A lone tryptophan, in the company of several methionines, marks the binding site on HybE, a [NiFe]-hydrogenase assembly chaperone from Hyphomicrobiales. The binder is a 78-residue helical minibinder. All structures and binding changes here are computed, and none has been checked by measurement.

Target sequence: MDDDAATAVGERLAARYREIRSGPMRGMPICNDALDVAAIGFRPLIDPTRGEFAFGAIVTPWMMNIVGARLSGEEHGFVAGAMHRIALPAGDVEMVASGLDGFGPILACSLFSPMFDFPDMDAARETARQAIEALFDRDLLERAATRRAAALDRRALLRGRLAEAPR

Starting binder: SKLDEDVEALQIMFQNYVAKHGPNASEENRRAFARMLREIIEEYLEDEGVSVEELIERLKERAADDPAFVSFVLDVLQ

Backbone model:
């Protein structure tokens, strides 16, 4: 898929989460009312095992996730509830497959849950953008890991970096 | 329906929990989430005058699509 197709997947996913925000999740105590829904930095990703999908960040009042989804009619390849290791330039990330009702199968990995440390959407969008950039910047995460001299899970290292920004 | 929205909210919270902790969460995290979910379910049933049996029937309609979610909620309701 091209960049425009990946962006469209992200916007379709955000549209579904807006429906969820205004319906099932409306007024839930876990929701930060200062926040809206946004799709951030969706781009094509080719995984050696799983093929091509759209990959980016989703911001909602209750979570910030990195998410993978397919455009095409290859509807599965994701086993619901299963962990899938996804190859990114910065290293492998473990993502969990699920079915998002009204959209289709997705892969998700949590960056933040809950979202109360974010004062507004500008802060949440910026954090999401930085997270996506870090996942595609092999040198940045490798320098951080080398400085700490630790063989850390890439997901845990990314969370450590994001936790240094306001929560 | 309102019950359908309630089931969808429970499913969103479950999916959020699994994305955060993985399929093999610690016993402490599982127990804390189960307790929270039970309290929300009890509130839904009271507010709407819906029986546990009606909720279970609606959950079973999703079993083929999300068996882990349905199994988790049934365990919470025992």
């Amino acid at each position: 898929m091209d960049d425009d197709a990946a962006t469209a997947v992200g916007e379709r996913l955000a549209a579904r989460y807006r429906e969820i925000r205004s319906g099932p999740m409306r007024g839930m105590p876990i929701c930060n009312d200062a926040l809206d829904v946004a799709a951030i930095g969706f781009r094509p990703l080719i995984d050696p095992t799983r093929g091509e999908f759209a990959f980016g960040a989703i911001v909602t009042p209750w979570m910030m996730n990195i998410v993978g989804a397919r455009l095409s009619g290859e509807e599965h390849g994701f086993v619901a509830g299963a962990m899938h290791r996804i190859a990114l330039p910065a290293g492998d990330v473990e993502m969990v497959a699920s079915g998002l009702d009204g959209f289709g199968p997705i892969l998700a990995c949590s960056l933040f849950s809950p979202m109360f440390d974010f004062p507004d959407m500008d802060a949440a969008r910026e954090t999401a953008r930085q997270a996506i950039e870090a996942l595609f910047d092999r040198d940045l995460l490798e320098r951080a890991a080398t400085r700490r001299a630790a063989a850390l899970d890439r997901r845990a290292l990314l969370r450590g970096r994001l936790a240094e920004a306001p929560r | 329906s309102k019950l359908d929205e309630d089931v969808e909210a429970l499913q969103i919270m479950f999916q959020n929990y699994v994305a955060k902790h993985g399929p093999n969460a610690s016993e402490e995290n599982r127990r804390a989430f189960a307790r929270m979910l039970r309290e929300i379910i009890e509130e839904y049933l009271e507010d709407e005058g819906v029986s546990v049996e009606e909720l279970i029937e609606r959950l079973k309609e999703r079993a083929a699509d999300d068996p882990a979610f349905v199994s988790f909620v049934l365990d919470v309701l025992q």

Binder helix 1 supplies most of the interface, setting I12 against target I20, M25 and W62. Helix 2 reaches target M28, and helix 3 reaches target D101. Each variant builds on the current lead, initially the starting binder.

## Variant 1: I12V, G22A, P23F

Per the model, I12V with G22A and P23F probably impairs target recognition severely. In helix 1, V12 retains the contacts of isoleucine. In the following loop, A22 settles against target M83, while F23 leaves M83 for target E94 and C109. Replacing both glycine and proline may distort the turn, though the mutations are not separated here.

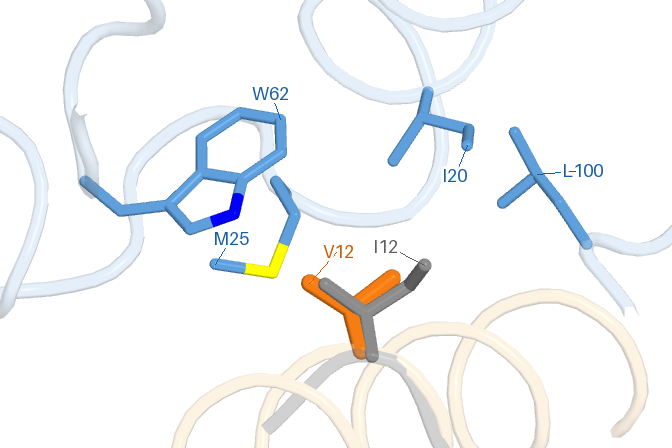
I12V beside target I20, M25, W62 and L100, with the old side chain gray, the new one orange and target residues blue. The close-ups each come from a single predicted structure, whose polar contacts are dashed; some don't hold up in repeat predictions, and the text doesn't count them.

## Variant 2: D66Y

The D66Y variant gains predicted affinity. The loop aspartate has no stable partner, whereas tyrosine lies against target G99 and D101 and hydrogen-bonds to the latter. A long, neutral donor plausibly suits that carboxylate better than another acid does. This becomes the current lead.

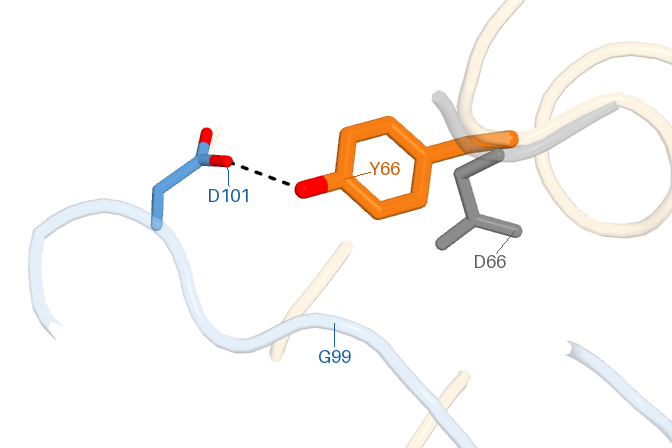
D66Y with target G99 and D101.

## Variant 3: R62Q

R62Q leaves the binder's modelled hold on the target about as it was. Helix 3 loses its salt bridge to target D101, and binder A19 loses its backbone hydrogen bond to target S110. Both seem dispensable in this background. The current lead keeps R62.

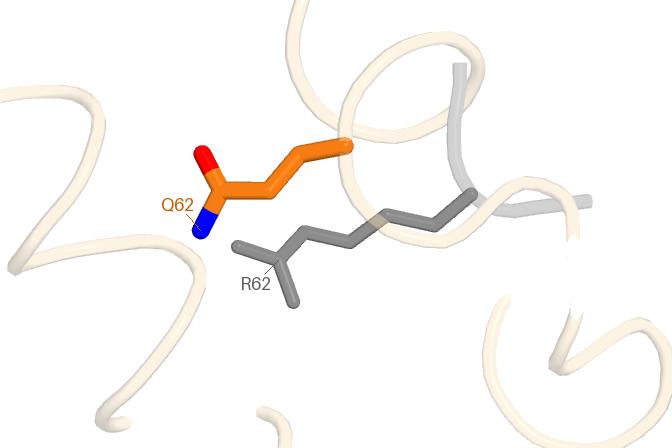
R62Q, with the old binder laid onto the new pose and no target residue close enough to draw.

## Variant 4: E8P, A19V, Y44K

Where E8P, A19V and Y44K are made, predicted affinity is roughly preserved. In helix 1, P8 gives up the salt bridge to target R16, while V19 meets target A108, C109 and S110. K44 in helix 2 leans on target M28, but binder M13, V18 and Y66 shed contacts. Gains and losses may cancel, and nothing is carried forward.

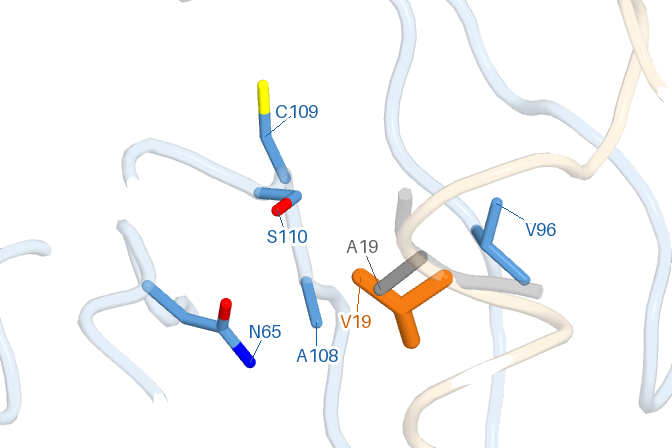
A19V among target N65, V96, A108, C109 and S110.

## Variant 5: A9G, E48D, A63Y

With A9G, E48D and A63Y, computed affinity appears higher than that of the current lead. Loop position 63, previously unengaged, now rests on target D101 and hydrogen-bonds to it, and binder Y66 picks up target A80. G9 in helix 1 only grazes target P24, where alanine packed, and position 48 in helix 2 remains without a partner. Y63 is the likeliest contributor, but is not isolated here. All three mutations enter the current lead.

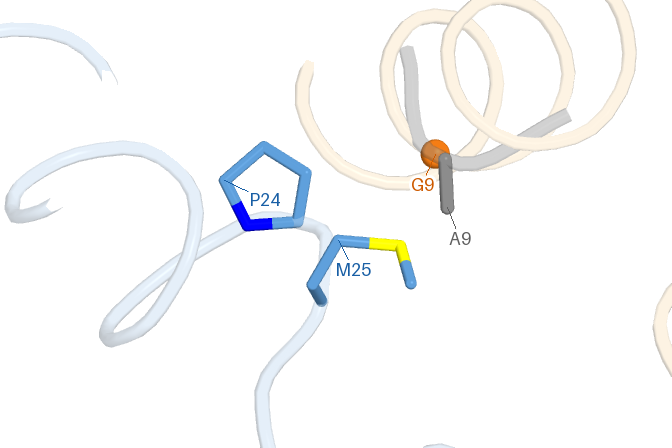
A9G beside target P24 and M25.

## Variant 6: Y63V

When introduced into this binder, Y63V impairs predicted binding. Short and lacking a hydroxyl, valine loses both the packing and the hydrogen bond with target D101, and binder Y66 parts from target A80. This supports a contribution from Y63, which stays.

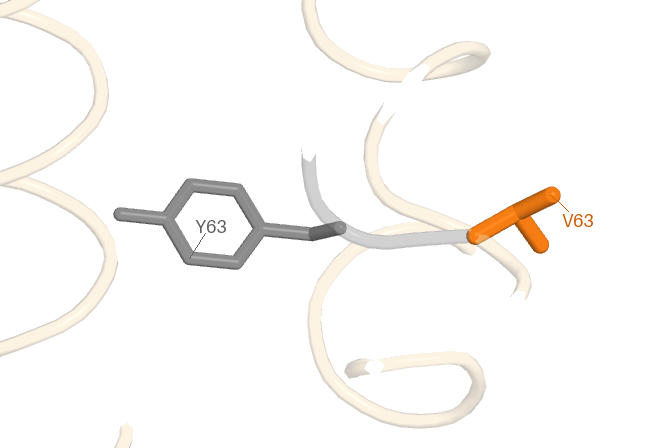
Y63V, with the old binder laid onto the new pose and no target residue within drawing range.

## Variant 7: E8W, M13W, N16F

Per the model, combining E8W, M13W and N16F probably damages recognition badly. The original helix 1 residues supply a salt bridge to target R16, packing on target M25 and I30, and a hydrogen bond to target S113, respectively. The aromatics may crowd this face, but the variant cannot be placed reliably, so its contacts are unknown.

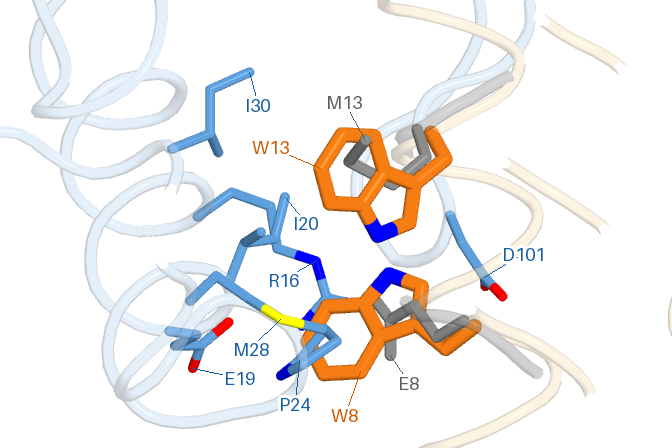
E8W and M13W with target residues including R16, P24, M28 and I30.

## Variant 8: N16F

The N16F variant roughly keeps its predicted affinity. Phenylalanine trades the hydrogen bond to target S113 for packing against target I30, W62, M63, S113 and P114, apparently an even exchange, and is not adopted. The previous loss therefore probably involves one or both tryptophans, or the combination.

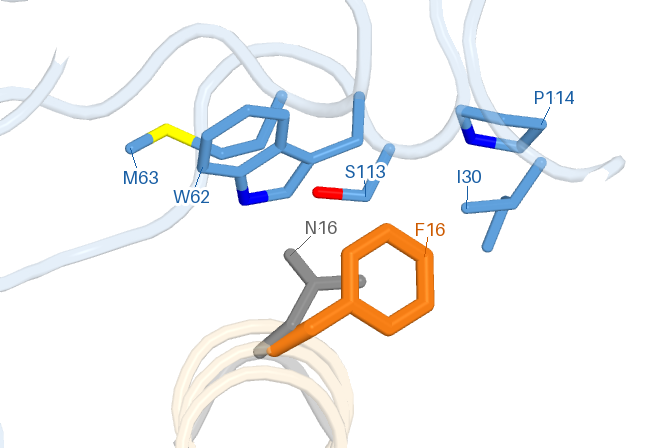
N16F among target I30, W62, M63, S113 and P114.

## Variant 9: E8K, Q15F, A19I

Together, E8K, Q15F and A19I leave the modelled hold far looser than that of the current lead. No trustworthy placement emerges to explain these helix 1 mutations. Chemically, lysine could repel target R16, and phenylalanine cannot reproduce glutamine's hydrogen bond to the target G99 backbone. Isoleucine adds bulk where alanine only skims the target.

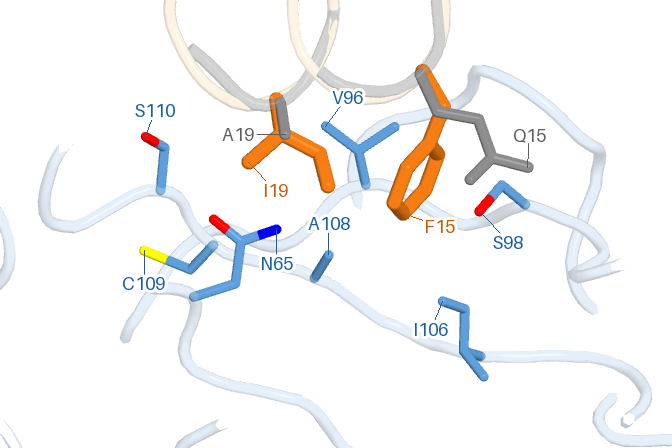
Q15F and A19I laid onto the earlier pose, near target residues including N65, V96, S98 and S110.

## Variant 10: Q15R

Where Q15R is made, predicted affinity falls steeply. Arginine still touches target S98, but the hydrogen bond to the target G99 backbone disappears. The site seems to need the reach and geometry of a neutral amide, which the longer, charged side chain does not match.

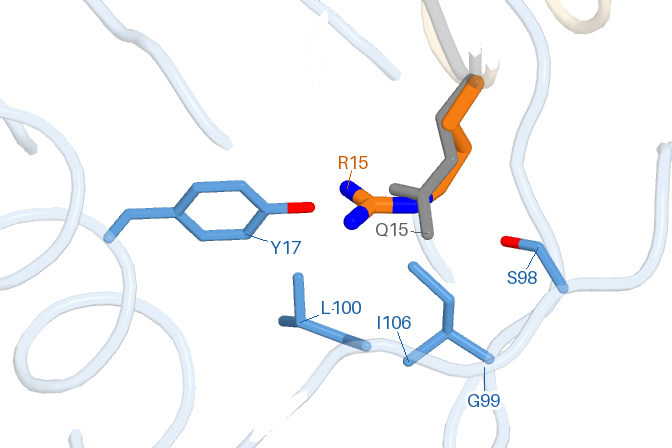
Q15R with target Y17, S98, G99, L100 and I106.

## Variant 11: I12V

The I12V variant's computed affinity seems about the same as that of the current lead. Valine, one carbon smaller, still reaches target I20, M25 and W62. This points to the loop mutations as the likelier trouble in variant 1. I12 stays.

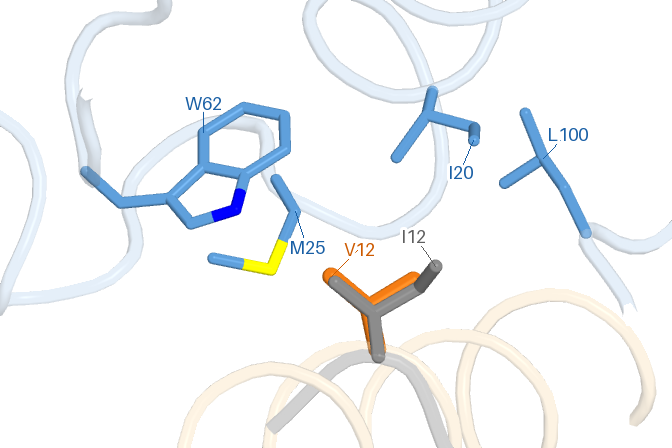
I12V against target I20, M25, W62 and L100.

## Variant 12: K2A, E5L, E8F

When introduced together, K2A, E5L and E8F greatly impair predicted binding. The binder shifts, and none of these helix 1 positions keeps a stable contact. A possible repulsion from target R26 goes, but so do the packing on target G23 and P24 and the salt bridge to R16. The glutamates may help position the helix.

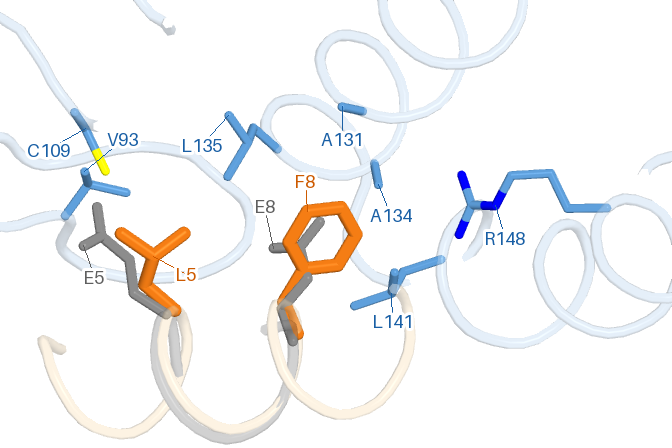
E8F and E5L, with the old binder laid onto the new pose, near target residues including V93, C109, L135 and R148.

## Variant 13: D4E

Per the model, D4E probably leaves recognition intact. Neither acid engages the target from this spot in helix 1, and the accompanying loss of binder Y66's contact with target A80 has no evident cost. D4 stays.

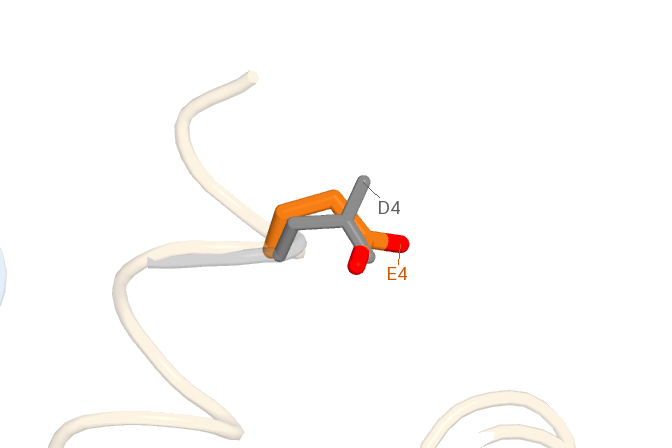
D4E, with no target residue near enough to draw.

## Variant 14: I40E

The I40E variant loses predicted affinity. This helix 2 position still lies against target M28, but now puts a charge beside a nonpolar side chain, probably at a cost in desolvation. Binder M13 also moves from target M25 and I30 to M28.

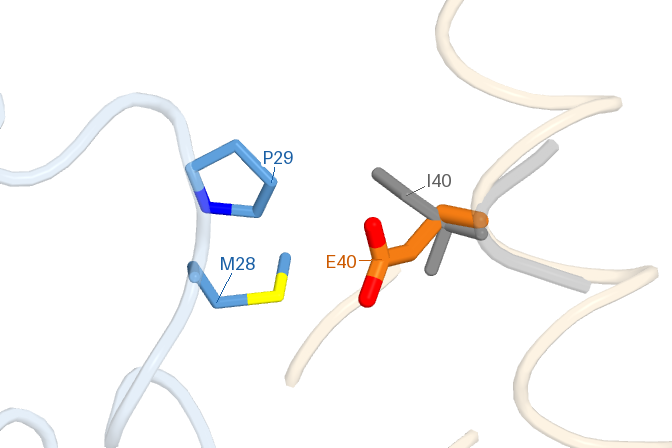
I40E beside target M28 and P29.

## Variant 15: R38K, K60E, Y66D

R38K, K60E and Y66D leave the modelled hold much as it was. Positions 38 and 60, in helices 2 and 3, have no lasting contacts before or after, and D66 gives up target A80. Reversing the earlier gain may cost little because Y63, rather than Y66, now engages target D101. The current lead is unchanged.

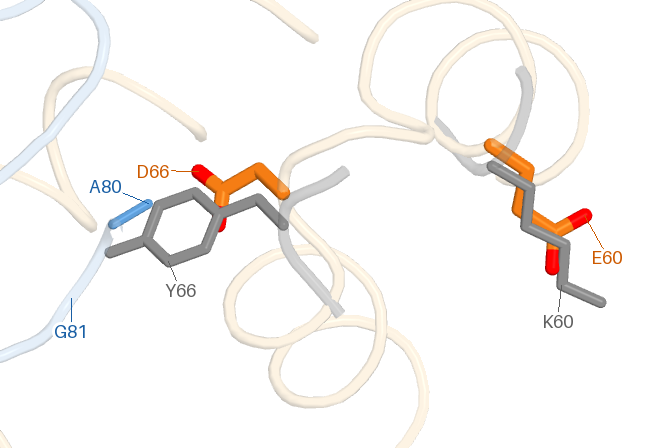
Y66D and K60E with target A80 and G81.

## Variant 16: V18L, Y44W, V50T

Where V18L, Y44W and V50T are made, predicted affinity is essentially preserved. L18 in helix 1 stays on target V96, W44 in helix 2 sits more fully on target M28, and loop position 50 remains unengaged. Binder M13 and A19 also gain contacts, but the extra packing brings no evident benefit, and the mutations are not kept.

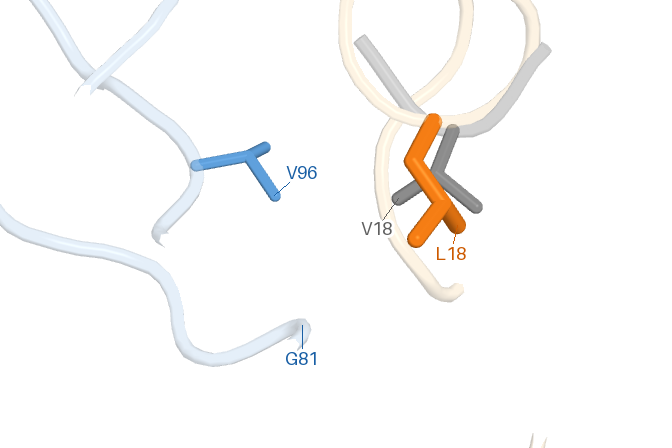
V18L with target G81 and V96.

## The resulting binder

The best design is variant 5, which carries A9G, E48D, A63Y and D66Y and is predicted to bind far better than the start.

Final sequence: SKLDEDVEGLQIMFQNYVAKHGPNASEENRRAFARMLREIIEEYLEDDGVSVEELIERLKERYADYPAFVSFVLDVLQ

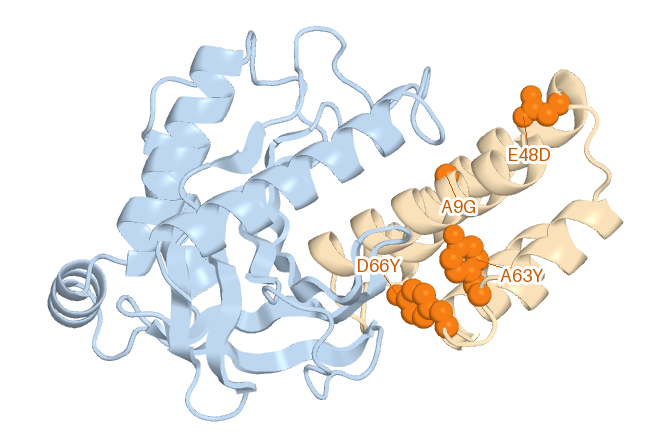
The final complex, with the target pale blue, the binder pale orange and side chains that differ from the start as orange spheres.

## What HybE wants from a binder

The predictions favor glutamine at binder position 15 to hydrogen-bond with the target G99 backbone, a nonpolar residue at 40 against target M28, and a loop tyrosine on target D101. With Y63 in that role, Y66 appears dispensable.

Binder position 12 accepts isoleucine or valine beside target W62, and position 16 accepts asparagine or phenylalanine. The salt bridge from binder E8 to target R16 appears optional, since a variant containing proline there holds level. Variants with aromatics or lysine there fare far worse, though always alongside other mutations.

The predictions argue against arginine at binder position 15, glutamate at 40 and valine at 63, and, less directly, against replacing G22 and P23 together or loading helix 1 with several bulky residues at once.